# A nanobody against a halobacterial enzyme

The surface this nanobody covers is made of helices, strands and loops, and it mixes charged side chains with tyrosines and small nonpolar residues. It belongs to a putative gamma-glutamylcyclotransferase from Halobacteria. All structures and binding effects here are inferred by computation, not observed.

Target: MTVEHTCFVYGTLTDPARVEAVVGSADAAHLGPAILDGLHRVEGEYPTLAPGGSVEGSLLAVDDPGLDALDEYEGVDRGLYVRVAVSCSHPEVDADCVWTYVGEPTRLDAAAEWPGDRSFESRVQDGVADCTVVGPRS

Starting nanobody: QVQLAESGGGLVQPGGSLRLSCSASGGLFSLMIMGWYRQAPGKQRELVASITDIRPVRTNYADSVKGRFTISRDNVEKRVYLEMNNLKPEDTAVYYCNADILNVDYWGQGTQVTVSS

This is the structural model for those sequences.
Amino acid sequence: MTVEHTCFVYGTLTDPARVEAVVGSADAAHLGPAILDGLHRVEGEYPTLAPGGSVEGSLLAVDDPGLDALDEYEGVDRGLYVRVAVSCSHPEVDADCVWTYVGEPTRLDAAAEWPGDRSFESRVQDGVADCTVVGPRS
Amino acid sequence: QVQLAESGGGLVQPGGSLRLSCSASGGLFSLMIMGWYRQAPGKQRELVASITDIRPVRTNYADSVKGRFTISRDNVEKRVYLEMNNLKPEDTAVYYCNADILNVDYWGQGTQVTVSS
Repeated sequence: MTVEHTCFVYGTLTDPARVEAVVGSADAAHLGPAILDGLHRVEGEYPTLAPGGSVEGSLLAVDDPGLDALDEYEGVDRGLYVRVAVSCSHPEVDADCVWTYVGEPTRLDAAAEWPGDRSFESRVQDGVADCTVVGPRS
Repeated sequence: QVQLAESGGGLVQPGGSLRLSCSASGGLFSLMIMGWYRQAPGKQRELVASITDIRPVRTNYADSVKGRFTISRDNVEKRVYLEMNNLKPEDTAVYYCNADILNVDYWGQGTQVTVSS
């Protein structure tokens, strides 16, 4: 596999069997546990993230078709989640950034707020500028 | 929230066939990864088959059921099916419908399948 994309996931996609169901077994690899510093998980009808704190999850490596499948699973083209880049300093990742998915709070019935007046995606992009995906703590 | 209901279980002789059905309500069915899991007495729940409605549509099967079981879905009726052929005593289990949508798992109550001579 030519590793083209790394994603931080924090829900059912942390289970390898679910990743295989979404992207197919040949085109995905689990890179192990990770922590996203600077965001925390918020429950709603479906989970999302909000500024502050930290959240445990996992890293996935996928190719272009795999990333398309993840976008569809997360309903990106329906406006349910946005895919944004977050800085990364994880021992299993060579790239400077990884992708993650943040759900639109109103659409997910979640009590999360992202500062700013621009589009949801822009507000999330601004809000994660100081966040970092790191390896698991002891 | 998503609710799942299974039907179609029962008692069948070895070599026989059954068709399980699961109806889904709530949520966006087109975003659900649907699946069947089973749990035999004294064993852990295991994946039997899963199916996406994501491009491309993908199916996945446990090695023990490949060639004998077929999963399918009906997006109009919001149902998923498991066609089970050439049933064996080791297929005896409670079969559970599963839906995975937007990072959340939902489970049905299960339906008993018993294969005995």

Numbering is sequential along each chain, not by an antibody scheme. Each trial alters the best design so far and is compared with it.

## Polar contacts of CDR3 and CDR2

Does N103A make the binder less effective? Yes, it is predicted to be less effective. In CDR3, N103 packs against the target's G11 and P47, and hydrogen-bonds to E74 and, through its backbone, to Y73. The variant has no reliable pose, but losing the amide that reaches E74 is a likely cause.

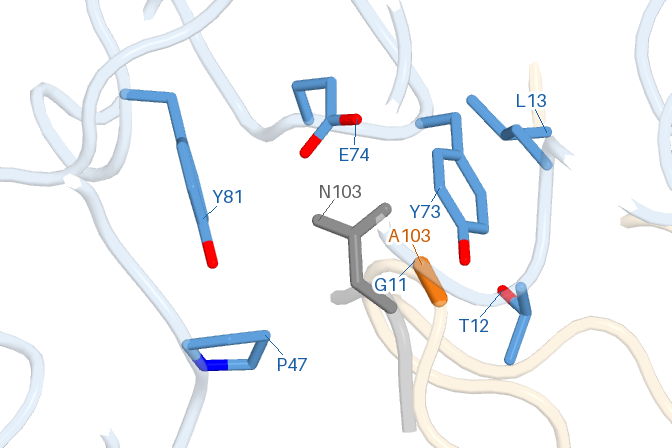
N103A laid onto the earlier pose, with the old side chain gray, the new one orange and target residues, including P47, Y73 and E74, blue. The close-ups each come from a single predicted structure, whose polar contacts are dashed; the text follows the consensus of the predictions, so the two can differ.

Which binds more strongly, D105I or the starting design? The starting design is predicted to. D105, also in CDR3, forms a salt bridge with the target's R18. Isoleucine has no charge to offer arginine, and the variant cannot be placed with confidence.

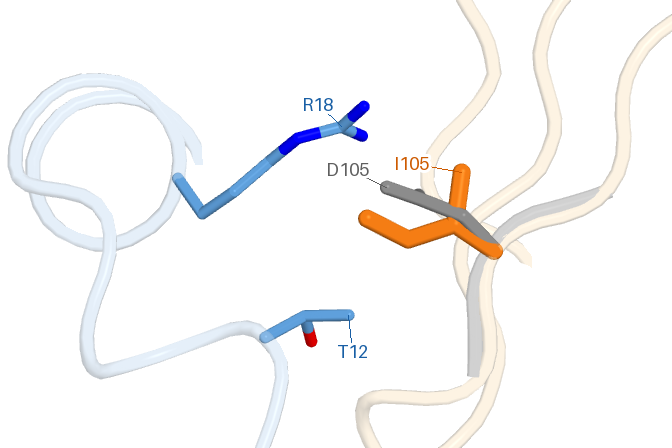
D105I laid onto the earlier pose, near target T12 and R18.

May I ask whether D105T loosens the binder's hold? Yes, the modelled hold is reduced. The pose is again uncertain. Threonine is polar but neutral, so both replacements suggest that this position needs its negative charge.

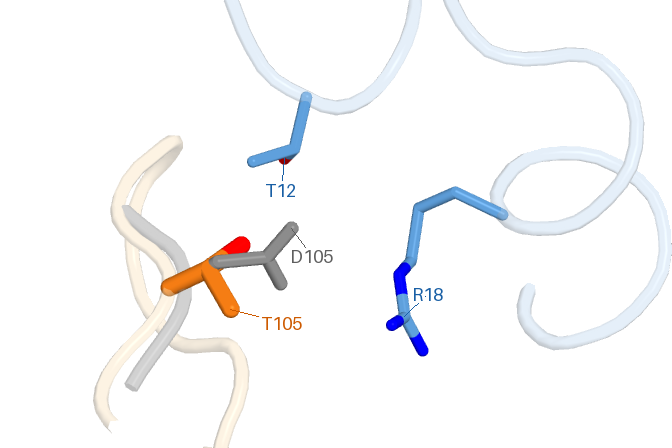
D105T near target T12 and R18.

Does R55P give a stronger binder, a weaker one, or no change? A weaker one is predicted. In CDR2, R55 holds the target's E72 by a salt bridge and a backbone hydrogen bond. Proline lacks both the charge and the backbone NH, which may be why no dependable pose emerges.

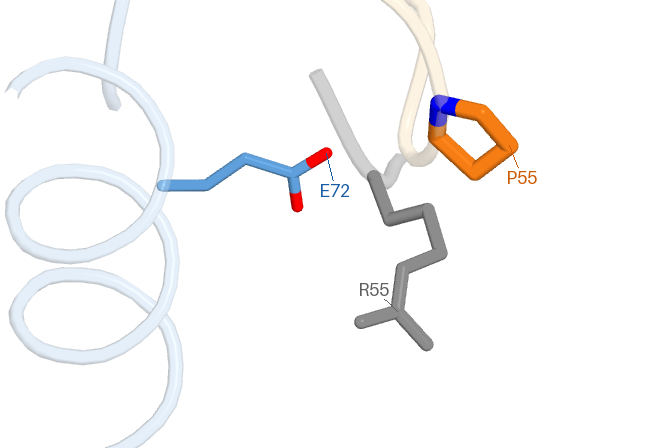
R55P laid onto the earlier pose, beside target E72.

## Nonpolar contacts of CDR1 and CDR3

Is L28F enhancing, neutral or detrimental for affinity? It is predicted to be enhancing. In CDR1, L28 only grazes the target's R78 and L80, whereas phenylalanine packs against L80. The larger ring seems to close a gap, and F28 is carried forward.

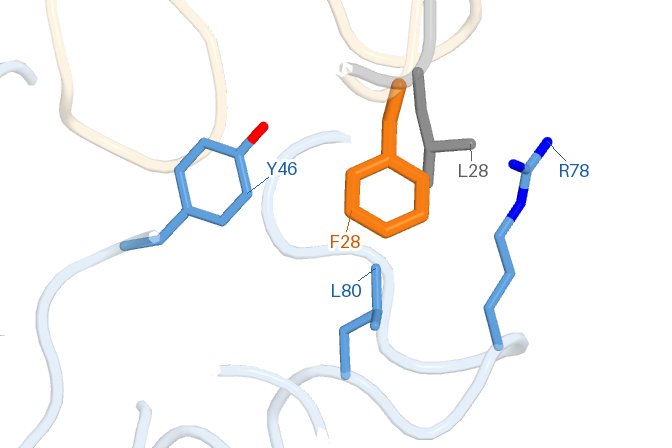
L28F near target Y46, R78 and L80.

Does L102F make the binder less effective? Yes, far less, by prediction. L102 in CDR3 nestles among the target's Y46, E74, L80 and Y81. The variant has no trustworthy pose, so we can only suspect that a rigid ring fits this pocket poorly.

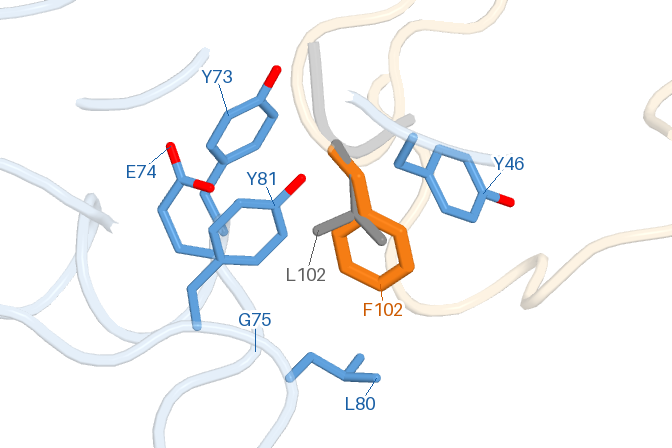
L102F among target Y46, E74, L80 and Y81.

How does L102I rank against the best design so far? Its predicted binding is much weaker. Its placement is uncertain too. Isoleucine matches leucine in size but branches nearer the backbone, which suggests that shape matters in this pocket.

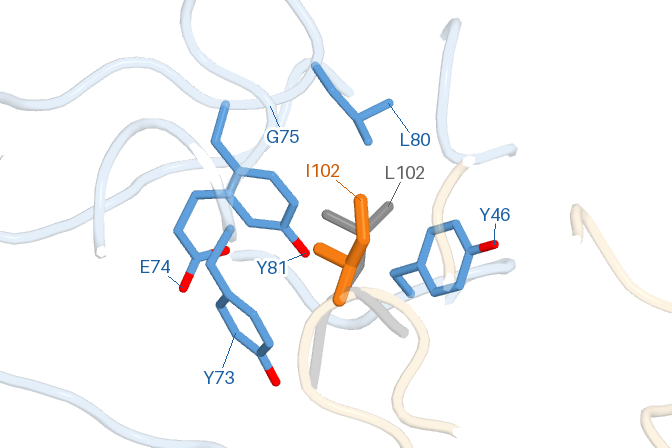
L102I among target Y46, E74, L80 and Y81.

Would I101F reduce the binder's hold? Yes, the computed hold falls sharply. I101 in CDR3 rests against the target's Y46. Aromatic rings can stack, but no convincing pose supports that here, and the extra bulk may disturb the loop.

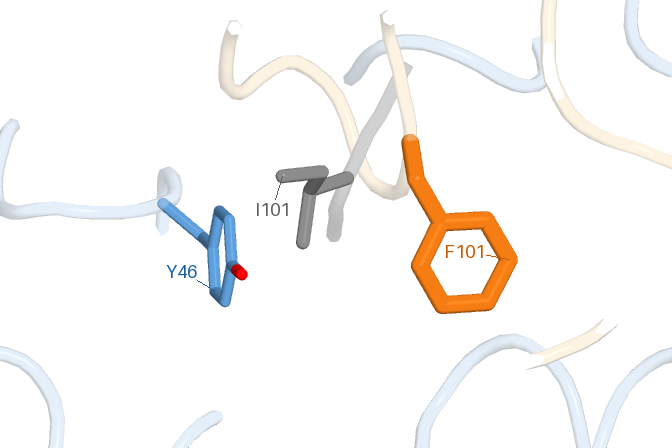
I101F beside target Y46.

Where would you sort F28P: stronger, weaker or unchanged? Much weaker, in the prediction. The variant yields no reliable pose. Proline removes the ring that reaches the target's L80 and constrains the CDR1 backbone, and either could contribute.

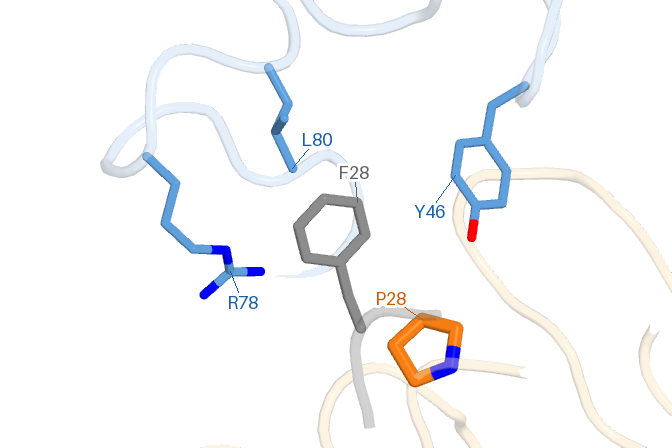
F28P near target Y46, R78 and L80.

## Around the target's R18 and A21

How would you classify the effect of S50L+T52S on affinity? The prediction is enhancing. Both CDR2 positions previously only brush the target's A21. Now L50 packs on A17 and A21, a natural match for leucine, while S52 hydrogen-bonds to the backbone of A21.

Elsewhere, the binder's R58 gains packing on A21 and V22, and its Q1 gains a backbone hydrogen bond to the target's E45. Both changes are kept, and neither can be credited alone.

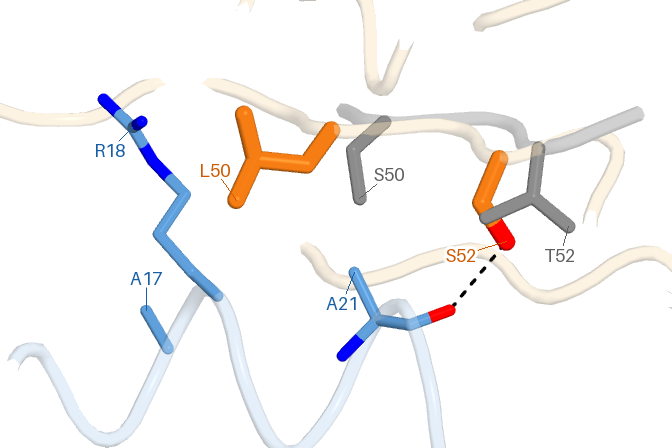
S50L+T52S near target A17, R18 and A21.

Does D100N make the binder less effective? No, it is predicted to be more effective. D100 in CDR3 hydrogen-bonds to the target's T12 and Y73 and forms a salt bridge with R18. Asparagine keeps the hydrogen bonds and the packing on Y73, but loses its packing on T12 and simply packs against R18.

The binder's N103 gains a hydrogen bond to Y81, while the L50 contact with A17, the S52 bond to A21 and the R55 salt bridge disappear. That exchange does not clearly explain the gain. Perhaps a neutral amide is easier to bury while D105 still pairs with R18. N100 is carried forward.

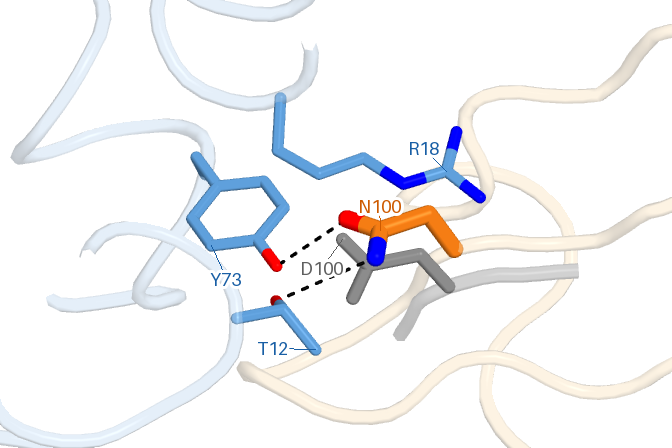
D100N among target T12, R18 and Y73.

## The Y46 pocket and the flanking loops

With these changes in place, which binds more strongly, L102F or the best design so far? The leucine version is predicted to, by a wide margin. Phenylalanine keeps leucine's partners and adds the target's Y73, and the binder's L50 and S52 regain their lost contacts.

However, the binder's F28 shifts from L80 to R78, S30 loses its hydrogen bond to R78, and Q1 loses its backbone bond to E45. The ring may fit only by displacing neighboring parts of the interface.

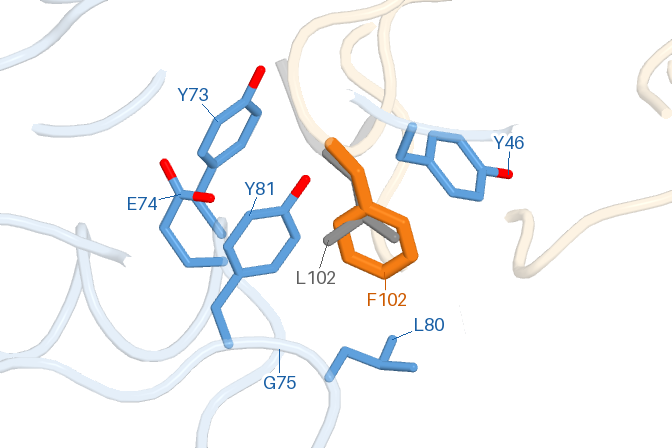
L102F among target Y46, Y73, E74, L80 and Y81.

Might L31N reduce the binder's hold? Yes, the predicted hold is reduced. L31 in CDR1 packs on the target's R78, while asparagine hydrogen-bonds to R78 and the backbone of E72. Despite some gains in CDR2, the binder loses F28's packing on L80, N100's packing on Y73 and Q1's bond to E45. Exposed hydrogen bonds compete with water and may not repay the lost packing.

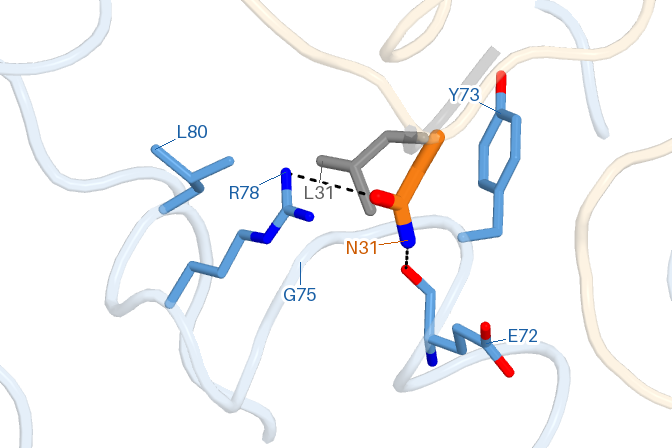
L31N near target E72, R78 and L80.

Is L102P a stronger binder, a weaker one, or no different? It is expected to be far weaker. No credible pose is found. Proline probably cannot fill leucine's space between the target's Y46 and L80, and it may distort CDR3.

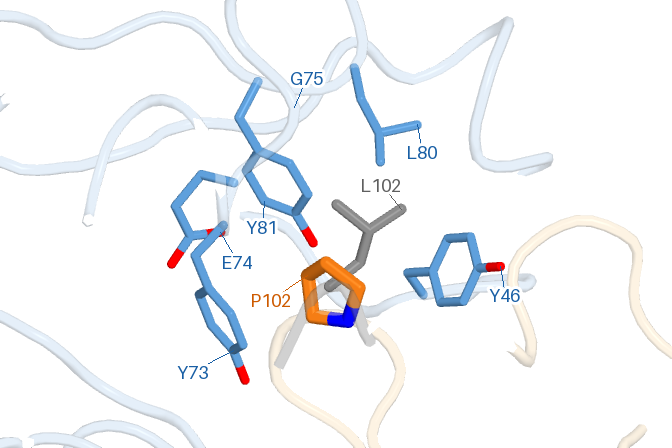
L102P among target Y46, E74, L80 and Y81.

Is L50D enhancing, neutral or detrimental? It is strongly detrimental to predicted affinity. L50 now touches the target's A21 only lightly, and the variant's pose is unresolved, so contacts explain little. Serine and leucine both allow a pose here, which points to the cost of placing a charge beside nonpolar alanine.

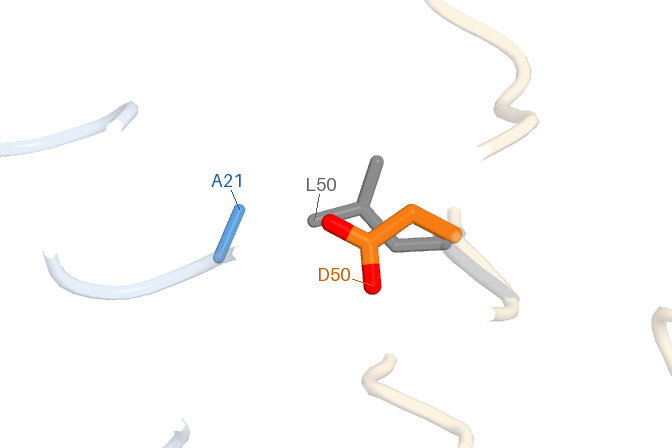
L50D laid onto the earlier pose, beside target A21.

Does L102I make the best design so far less effective? Yes, the predicted loss is large. Isoleucine retains the target's Y46 and Y81 but no longer reaches E74 or L80. CDR2 gains some contacts, but the binder's F28 leaves L80, I33 leaves A21 and Q1 loses its bond to E45. Branching near the backbone seems to leave the pocket partly unfilled.

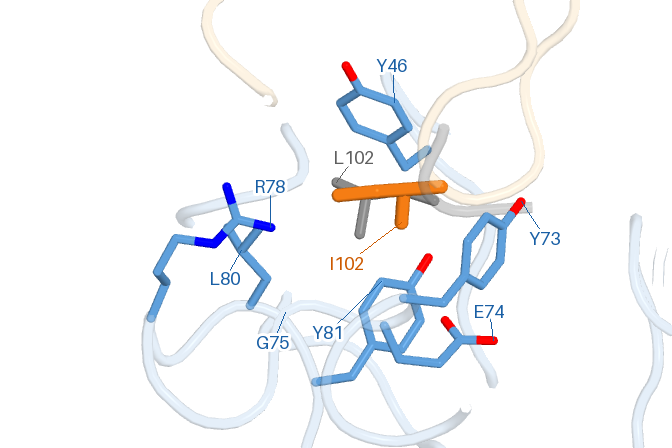
L102I among target Y46, E74, L80 and Y81.

Which ranks higher for binding, I54W or the best design so far? The isoleucine version is predicted to be far stronger. Both side chains pack from CDR2 onto the target's A69, E72 and Y73. With tryptophan, the binder's R55 loses its backbone bond to E72, and N103 trades its bond to Y81 for contacts with G11 and the T12 backbone. The bulky ring may shift the loop, though the contacts hardly explain so large a loss.

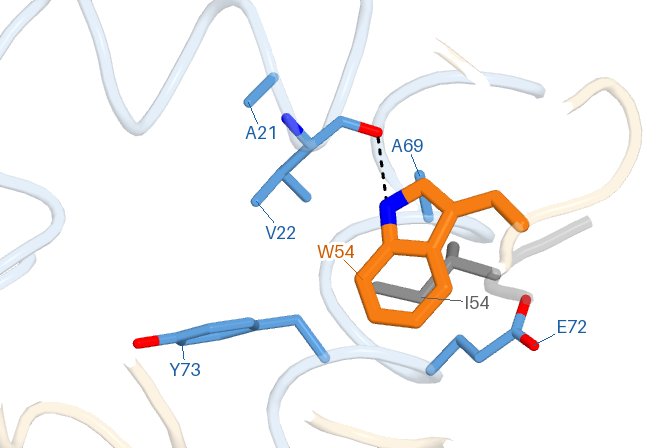
I54W near target A69, E72 and Y73.

## What this target wants

The best design overall carries L28F+S50L+T52S+D100N. It is predicted to bind far better than the start, with a confidently modelled interface.

Final nanobody: QVQLAESGGGLVQPGGSLRLSCSASGGFFSLMIMGWYRQAPGKQRELVALISDIRPVRTNYADSVKGRFTISRDNVEKRVYLEMNNLKPEDTAVYYCNANILNVDYWGQGTQVTVSS

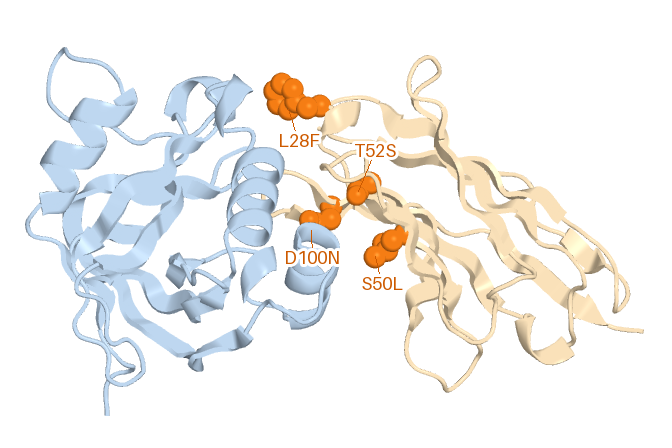
The final complex, with the target pale blue, the binder pale orange and side chains that differ from the start as orange spheres.

The predictions favor an interface centered on CDR3. Binder position 102 wants leucine among the target's Y46, E74, L80 and Y81, with isoleucine at 101 against Y46. Asparagine suits 100, bonding to T12 and Y73, and 103, bonding to E74 and Y81. Aspartate at 105 pairs with the target's R18.

Around that core, they favor phenylalanine at binder position 28 against L80, leucine at 31 against R78, isoleucine at 54 against the helix bearing E72, and arginine at 55 beside it. Leucine at 50 and serine at 52 are supported as a pair.

They disfavor proline at 28, 55 or 102, aromatic rings at 54, 101 or 102, isoleucine at 102, and negative charge at 50. They also discourage stripping the amide from 103 or the charge from 105, and trading the packing at 31 for hydrogen bonds.